# A nanobody against an ASCH domain-containing protein

We began with a nanobody of 118 residues, sitting against a largely helical patch of its target, an ASCH domain-containing protein. Every structure and binding outcome here was predicted by computer, and none was measured.

Target sequence: MKTHELKIKPQYFWDVICDIKTFEARKNDRNFEVGDIITLREFENGKFTGKSINVEIVYILNDEEYCKEGYVVLGFKLRLDLGGAL

Starting nanobody: EVQLVESGGGVVQPGRSLRLSCAASGFTISDYIMHWVRQAPGKGLEWIGNIYEDGRILYNPSLKSLVTISRDDSTNTLYLQMNSLRAEDTAIYYCARYKSGPPPDLYWGKGTLVTVSS

Here is the predicted structure of the unmutated complex.
Amino acid sequence: MKTHELKIKPQYFWDVICDIKTFEARKNDRNFEVGDIITLREFENGKFTGKSINVEIVYILNDEEYCKEGYVVLGFKLRLDLGGAL
Amino acid sequence: EVQLVESGGGVVQPGRSLRLSCAASGFTISDYIMHWVRQAPGKGLEWIGNIYEDGRILYNPSLKSLVTISRDDSTNTLYLQMNSLRAEDTAIYYCARYKSGPPPDLYWGKGTLVTVSS
Repeated sequence: MKTHELKIKPQYFWDVICDIKTFEARKNDRNFEVGDIITLREFENGKFTGKSINVEIVYILNDEEYCKEGYVVLGFKLRLDLGGAL
Repeated sequence: EVQLVESGGGVVQPGRSLRLSCAASGFTISDYIMHWVRQAPGKGLEWIGNIYEDGRILYNPSLKSLVTISRDDSTNTLYLQMNSLRAEDTAIYYCARYKSGPPPDLYWGKGTLVTVSS
């Protein structure tokens, strides 16, 4: 199990908390694996806001027909048990 | 004017139960995702759980066995039932409304203080 830190825009942060947004489209530059943890850190105007939330990768779409070259779609579930900061 | 007013806080002995209310005005509570959040002294905000427009409820797993969220649409009021209270449950308790969109619509109540002390 690895942990990755990724930036998330404020407009999406609460959608993740509310279990509305359960995916992220990202450059495949981190060797993402199912079971890995992502710490999504809210980022706006060139700085981190101090808010963060943890999610677990449960699915990876890596398909050239549907994904931009070099990108994947990471499906995830909330890991509120791992904490976070609002 | 939109308002969220929490009430029901106060001093309570450990092991007791307490029900908090969040009275909403200026909007229909069932049109929004409603949240409970708390802030212990010197700590950050801790999410307790929410209730969706359709009545589904999601809890913080670390608190799930201790809390119950409910909503009464006829009185436009959100509730938080807390059981087996401990000193670490001392906090200011806030309700909030949320609707996704550009821009997201997040509005916080004023909070109610709960002090768990023997």

Numbering runs sequentially along each chain and follows no antibody scheme.

In the starting model, the target's W14 lay against binder residues H35 in CDR1, Y98 and L106 in CDR3, and W108 in the framework. One helical turn along, target C18 met binder I33, Y98 and the CDR2 residue Y52, which also hydrogen-bonded to its backbone. Binder Y98 and S100 formed hydrogen bonds with target D15, and binder P104 rested on target Q11. From the nanobody's framework, W47 reached target I17 and L80, P61 also met L80, and L45 met target L86.

Each variant was made from the best design so far, which we will call the template, and was compared with it.

## CDR2 and target C18

The first variant was Y52L+D54S, and predicted affinity decreased. Binder Y52 had both leaned on target C18 and bonded to its backbone, whereas D54 had no consistent partner. The variant could not be placed on the target with confidence. Leucine has neither tyrosine's ring nor its hydroxyl, which may have mattered, though the two mutations could not be separated.

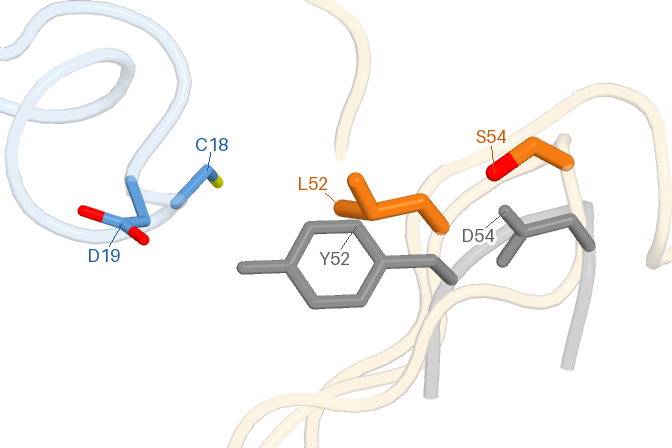
Y52L+D54S beside target C18 and D19, with old side chains in gray, new ones in orange and target residues in blue. The close-ups each come from a single predicted structure, whose polar contacts are dashed; only those that persist from model to model count as bonds in the text.

With Y52M+Y98N, the predicted loss was large. Besides replacing the same CDR2 tyrosine, this removed binder Y98, which had spanned target W14 and C18 while bonding to D15. No reliable pose emerged. Asparagine can form hydrogen bonds, but it was probably too short to do the work of that ring.

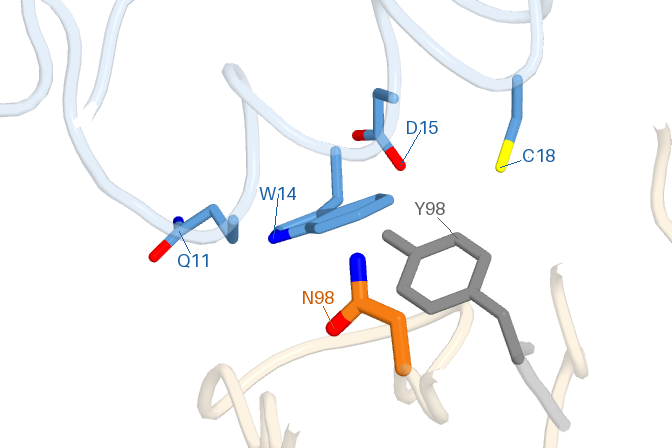
Y98N with target Q11, W14, D15 and C18.

## CDR3 along the target helix

Next came P102K+L106M, and predicted affinity increased. Binder P102 had made no steady contact, and the lysine only grazed target Q11 and Y12. Methionine at 106 lay against target W14, as leucine had. Releasing a proline might have let the loop settle differently, but the contacts did not clearly explain the gain. Both mutations went forward into the new template.

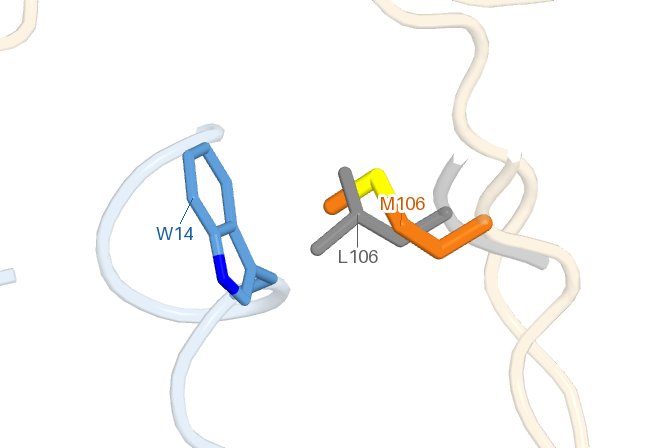
L106M beside target W14.

On that template, Y98T+S100H was computed to be strongly unfavorable. Both original side chains had hydrogen-bonded to target D15, and here Y98 also bonded to its backbone, besides covering W14 and C18. The variant's position was uncertain. Hydroxyl groups are good donors to a carboxylate, and a short threonine and a bulky histidine presumably could not reproduce that arrangement.

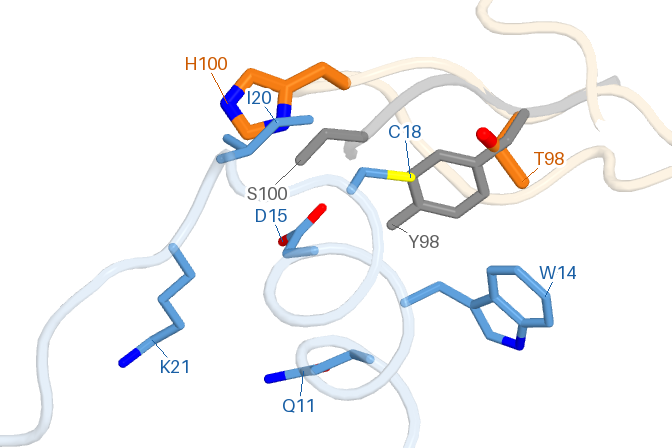
Y98T+S100H laid onto the template's pose, with target Q11, W14, D15, C18, I20 and K21.

Y98V+M106L was expected to hurt badly, and it gave no dependable model of the complex. Binder position 106 merely returned to the leucine that had met target W14 at the start, so suspicion fell more naturally on valine. It offered neither a broad face for target W14 and C18 nor a side-chain donor for D15.

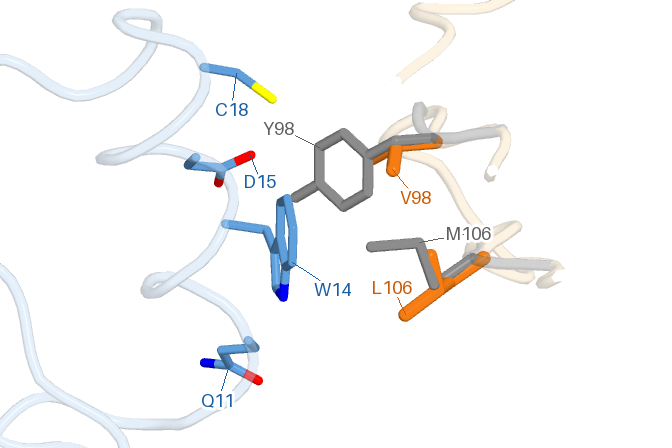
Y98V+M106L superimposed on the template's pose, near target Q11, W14, D15 and C18.

## CDR1 and target C18

For I33M+M106L, predicted affinity fell steeply. In the template, binder I33 had rested on target C18 and binder M106 on target W14, but the new contacts could not be established. One reading is that the compact, branched isoleucine fitted beside the cysteine better than a long, flexible methionine did, although it was not changed alone.

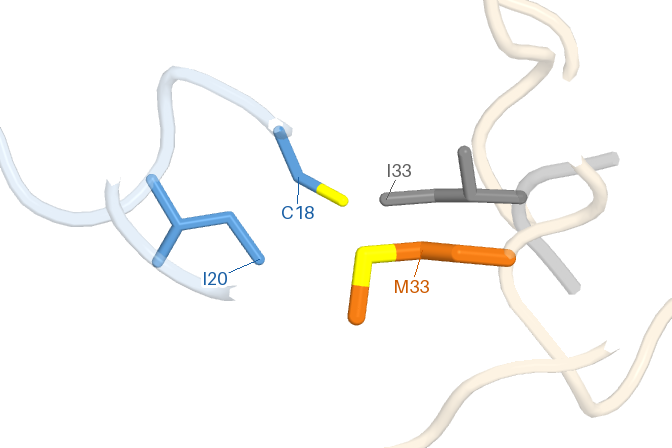
I33M next to target C18 and I20.

I33V+P104S brought a large predicted loss. Valine shortened the side chain that had met target C18, while serine replaced the proline lying on target Q11. With no trustworthy pose, we can only infer that thinner packing, a looser CDR3 or both were responsible.

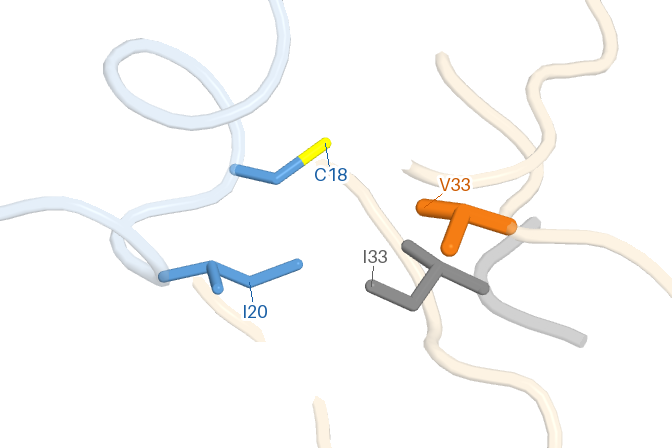
I33V with target C18 and I20.

## CDR2 and target I17

The next variant, L58R+M106L, was computed to be favorable. Binder L58 had only brushed target I17, D19 and L78. Arginine formed a hydrogen bond to the backbone of I17 and lay against C18, a role that suits a long hydrocarbon stem tipped with donors. Leucine at 106 kept the contact with target W14.

The new bond was a plausible source of the gain, but no variant isolated it. This design became the template, carrying R58 and K102, with leucine restored at 106.

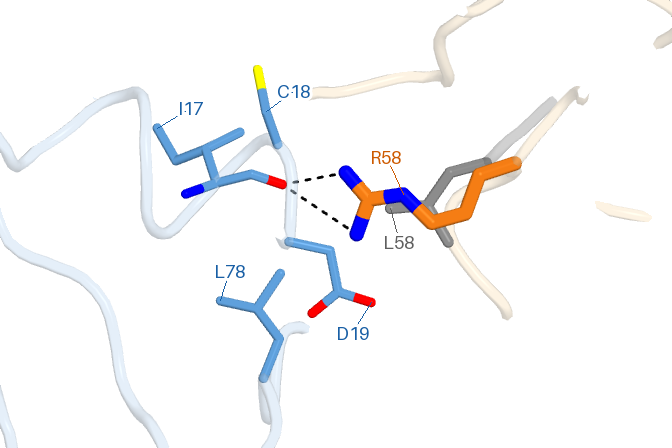
L58R among target I17, C18, D19 and L78.

From there, R58H+P104N sharply decreased predicted affinity. Histidine is shorter than arginine and may have been unable to reach the backbone of target I17 while touching C18. Asparagine, meanwhile, removed the proline ring that had met target Q11. The complex was too uncertain to show either new side chain's contacts.

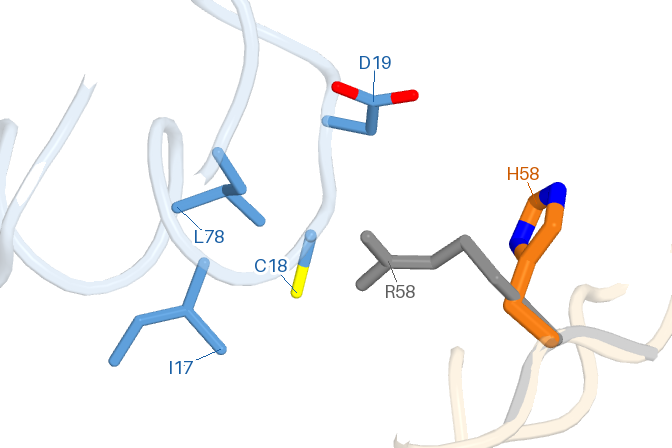
R58H laid onto the template's pose, with target I17, C18, D19 and L78.

## Around target W14 and C18

H35F+K102E was expected to hurt considerably. Phenylalanine kept the histidine's contact with target W14 and added C18, and binder I33 gained target I20. However, binder W47 lost target W14 and I17. Glutamate at 102 skimmed only target Q11, where lysine had also skimmed Y12.

The larger ring may have pushed the helix away from the framework, or the reversed charge may have been unwelcome near acidic target residues such as D15. Either way, new hydrophobic contacts did not guarantee a predicted gain.

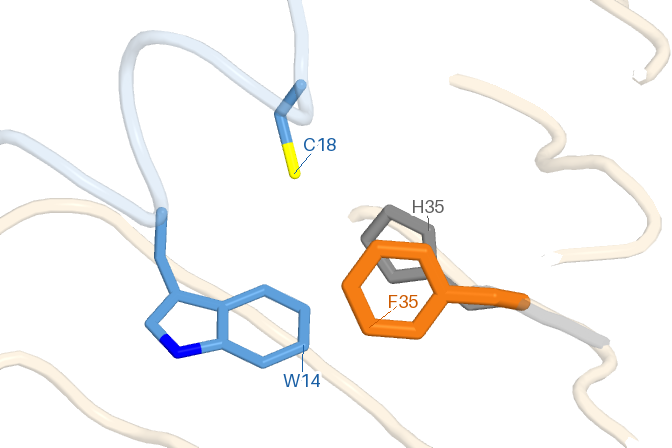
H35F beside target W14 and C18.

With R58K+Y98H, predicted affinity dropped a long way, and no convincing pose remained. Both mutations look conservative, since one keeps a positive charge and the other an aromatic ring. Yet lysine lacks the broad guanidinium group that arginine could offer the backbone of target I17, and histidine may have been too short to link target W14, C18 and D15 as tyrosine had.

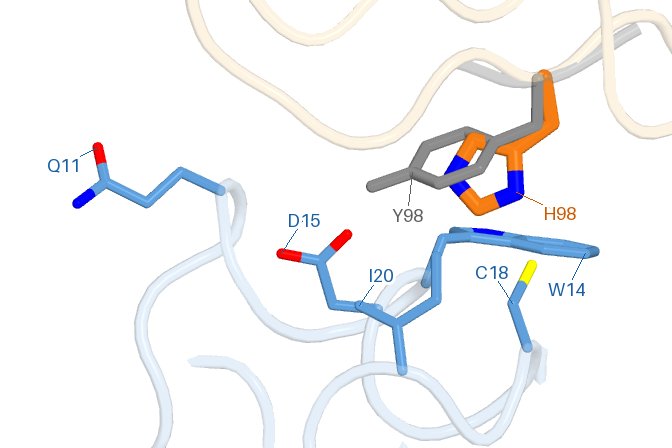
Y98H placed in the template's pose, with target Q11, W14, D15, C18 and I20.

Y52K+D54S was computed to be unfavorable. Lysine preserved the tyrosine's hydrogen bond to the backbone of target C18, and position 54 still had no regular partner. Elsewhere, binder I33 picked up target I20, while binder R58 lost its packing against C18. Keeping the bond was thus not enough. Tyrosine's shape may have helped to organize its neighbors, or D54S, also present in the first variant, may have carried an indirect cost.

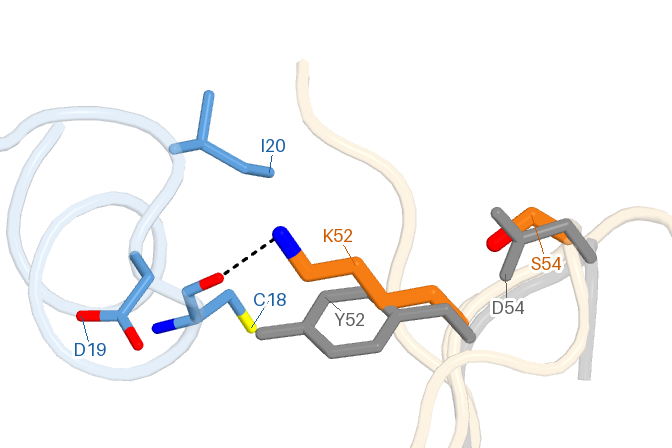
Y52K+D54S near target C18, D19 and I20.

A large predicted loss followed I33V+L106V. These mutations trimmed the binder side chains that had touched target C18 and W14, respectively, and the nanobody could no longer be positioned reliably. Both sites stayed hydrophobic, which suggested that reach and shape mattered at one or both.

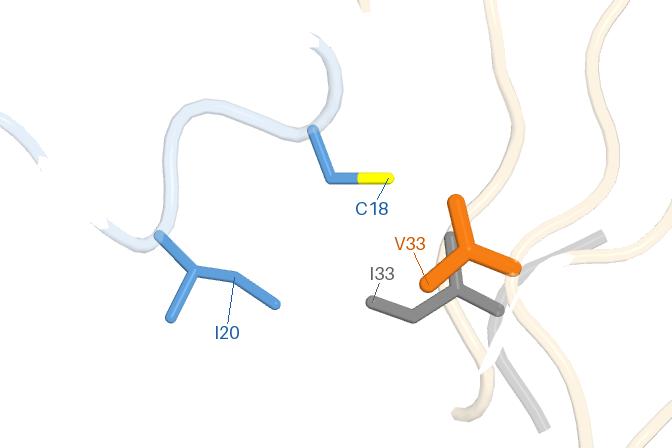
I33V alongside target C18 and I20.

For I33L+P104D, the computed effect was strongly unfavorable, with no clear pose. Leucine has isoleucine's size but branches differently, which could have altered the fit on target C18. Aspartate put a charge and a freer backbone where proline had rested on target Q11. Every replacement of binder P104 accompanied a large predicted loss, though always beside another mutation.

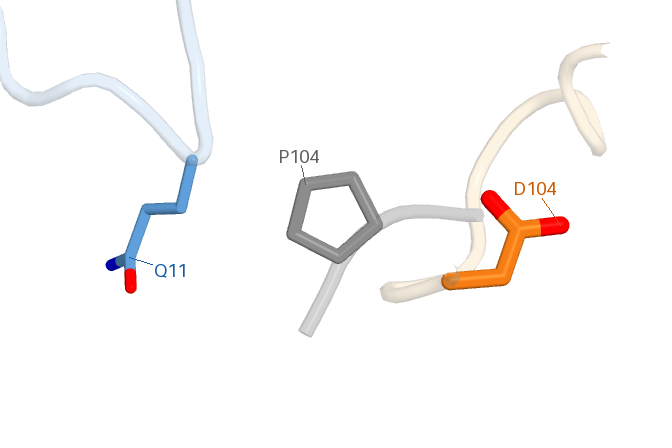
P104D superimposed on the template's pose, beside target Q11.

Predicted affinity decreased with I33L+H35M. Leucine retained target C18 and added I20, while methionine took over histidine's contact with target W14. Binder Y98 also reached I20, but binder W47 lost W14, so the packing seemed to have shifted toward I20 at the framework's expense. This loss was milder than the previous one with the same leucine, hinting that P104D had been more costly than H35M.

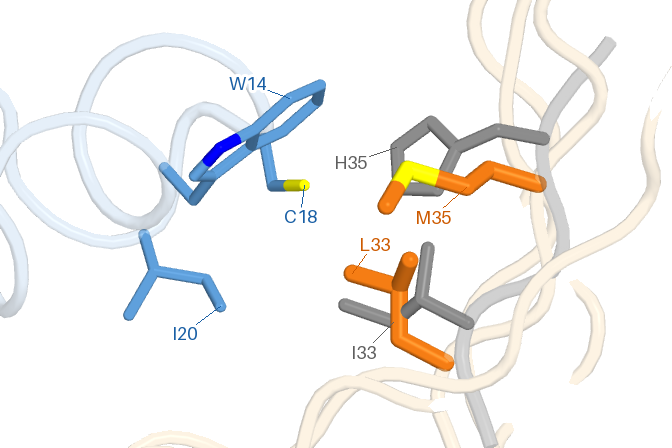
I33L+H35M with target W14, C18 and I20.

H35I+Y98R was expected to hurt severely. It replaced two binder rings that had lain against target W14, and it left the complex unresolved. Arginine could in principle pair with target D15, but it would be a poor copy of tyrosine's aromatic face on W14 and C18. Asparagine, threonine, valine, histidine and arginine at 98 had now all appeared in variants with large predicted losses.

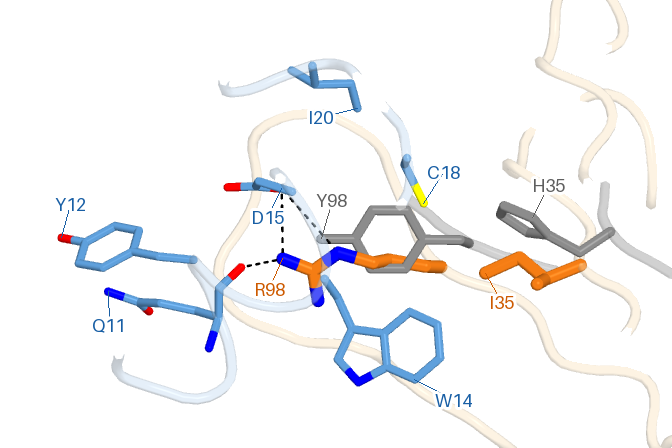
H35I+Y98R among target Q11, Y12, W14, D15, C18 and I20.

## Light contacts at target Q11, Y12 and C18

N50V+K102Q produced a large decrease in predicted affinity. Binder N50 had only just touched target C18, and valine made no lasting contact. Glutamine at 102 grazed target Y12 but no longer Q11. Farther off, binder W47 gained target L86 and lost W14, while binder R58 stopped packing against C18.

The small local changes did not explain so large an effect, and a shift in how the nanobody sat may have contributed. As in the variants carrying H35F and H35M, the predicted loss coincided with W47 leaving W14.

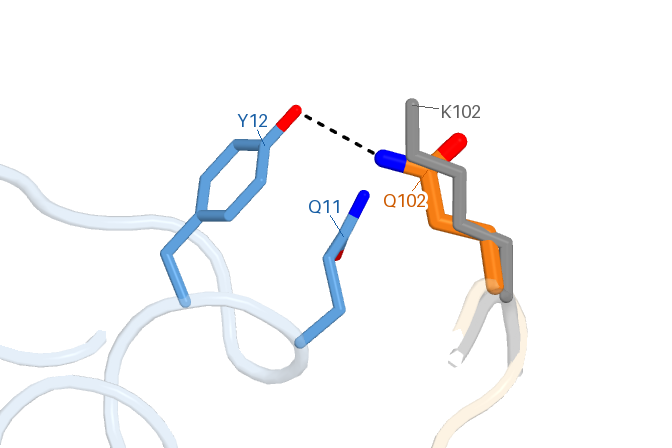
K102Q beside target Q11 and Y12.

## The interface as a whole

The best design overall was the template produced by L58R+M106L. It differed from the start only by L58R+P102K, because the methionine at 106 had come and gone. Its predicted gain over the starting nanobody was large, although confidence in its modelled interface was moderate.

Final nanobody: EVQLVESGGGVVQPGRSLRLSCAASGFTISDYIMHWVRQAPGKGLEWIGNIYEDGRIRYNPSLKSLVTISRDDSTNTLYLQMNSLRAEDTAIYYCARYKSGKPPDLYWGKGTLVTVSS

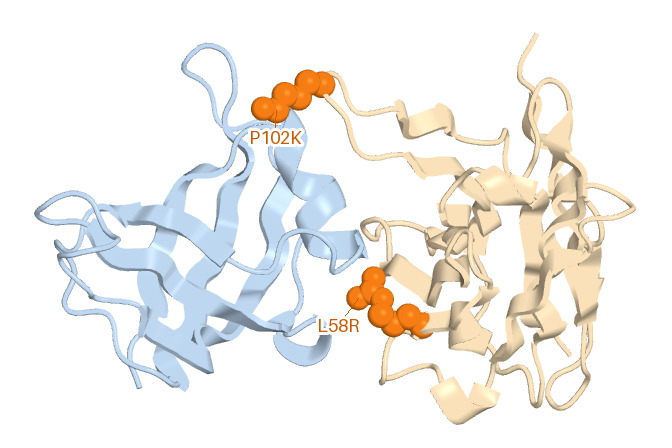
The whole final complex, with the target in pale blue, the binder in pale orange and the side chains of L58R+P102K as orange spheres.

So what did this target want from a binder? Since mutations always came in pairs, each preference is an inference. The predictions favored close aromatic and hydrophobic packing around target W14, supplied by binder H35, W47, Y98, L106 and W108, with methionine also accommodated at 106. They favored tyrosine at 98 in particular, where it joined target W14, C18 and D15, and a small hydroxyl donor at 100 for the same aspartate.

Around target I17 and C18, they favored isoleucine at binder position 33, with tyrosine at 52 and arginine at 58 bonding to the target's backbone. Toward target Q11, they favored proline at 104 and lysine at 102, although the lysine's role stayed unclear. The binder's L45 and W47 supplied hydrophobic contacts with target L86, I17 and L80, but were never varied.

The predictions argued against replacing Y98 or Y52, shrinking or reshaping I33, and giving up R58, H35 or P104. They also argued against trading the contact between binder W47 and target W14 for new ones elsewhere, and against assuming that a lightly contacting residue was free to change.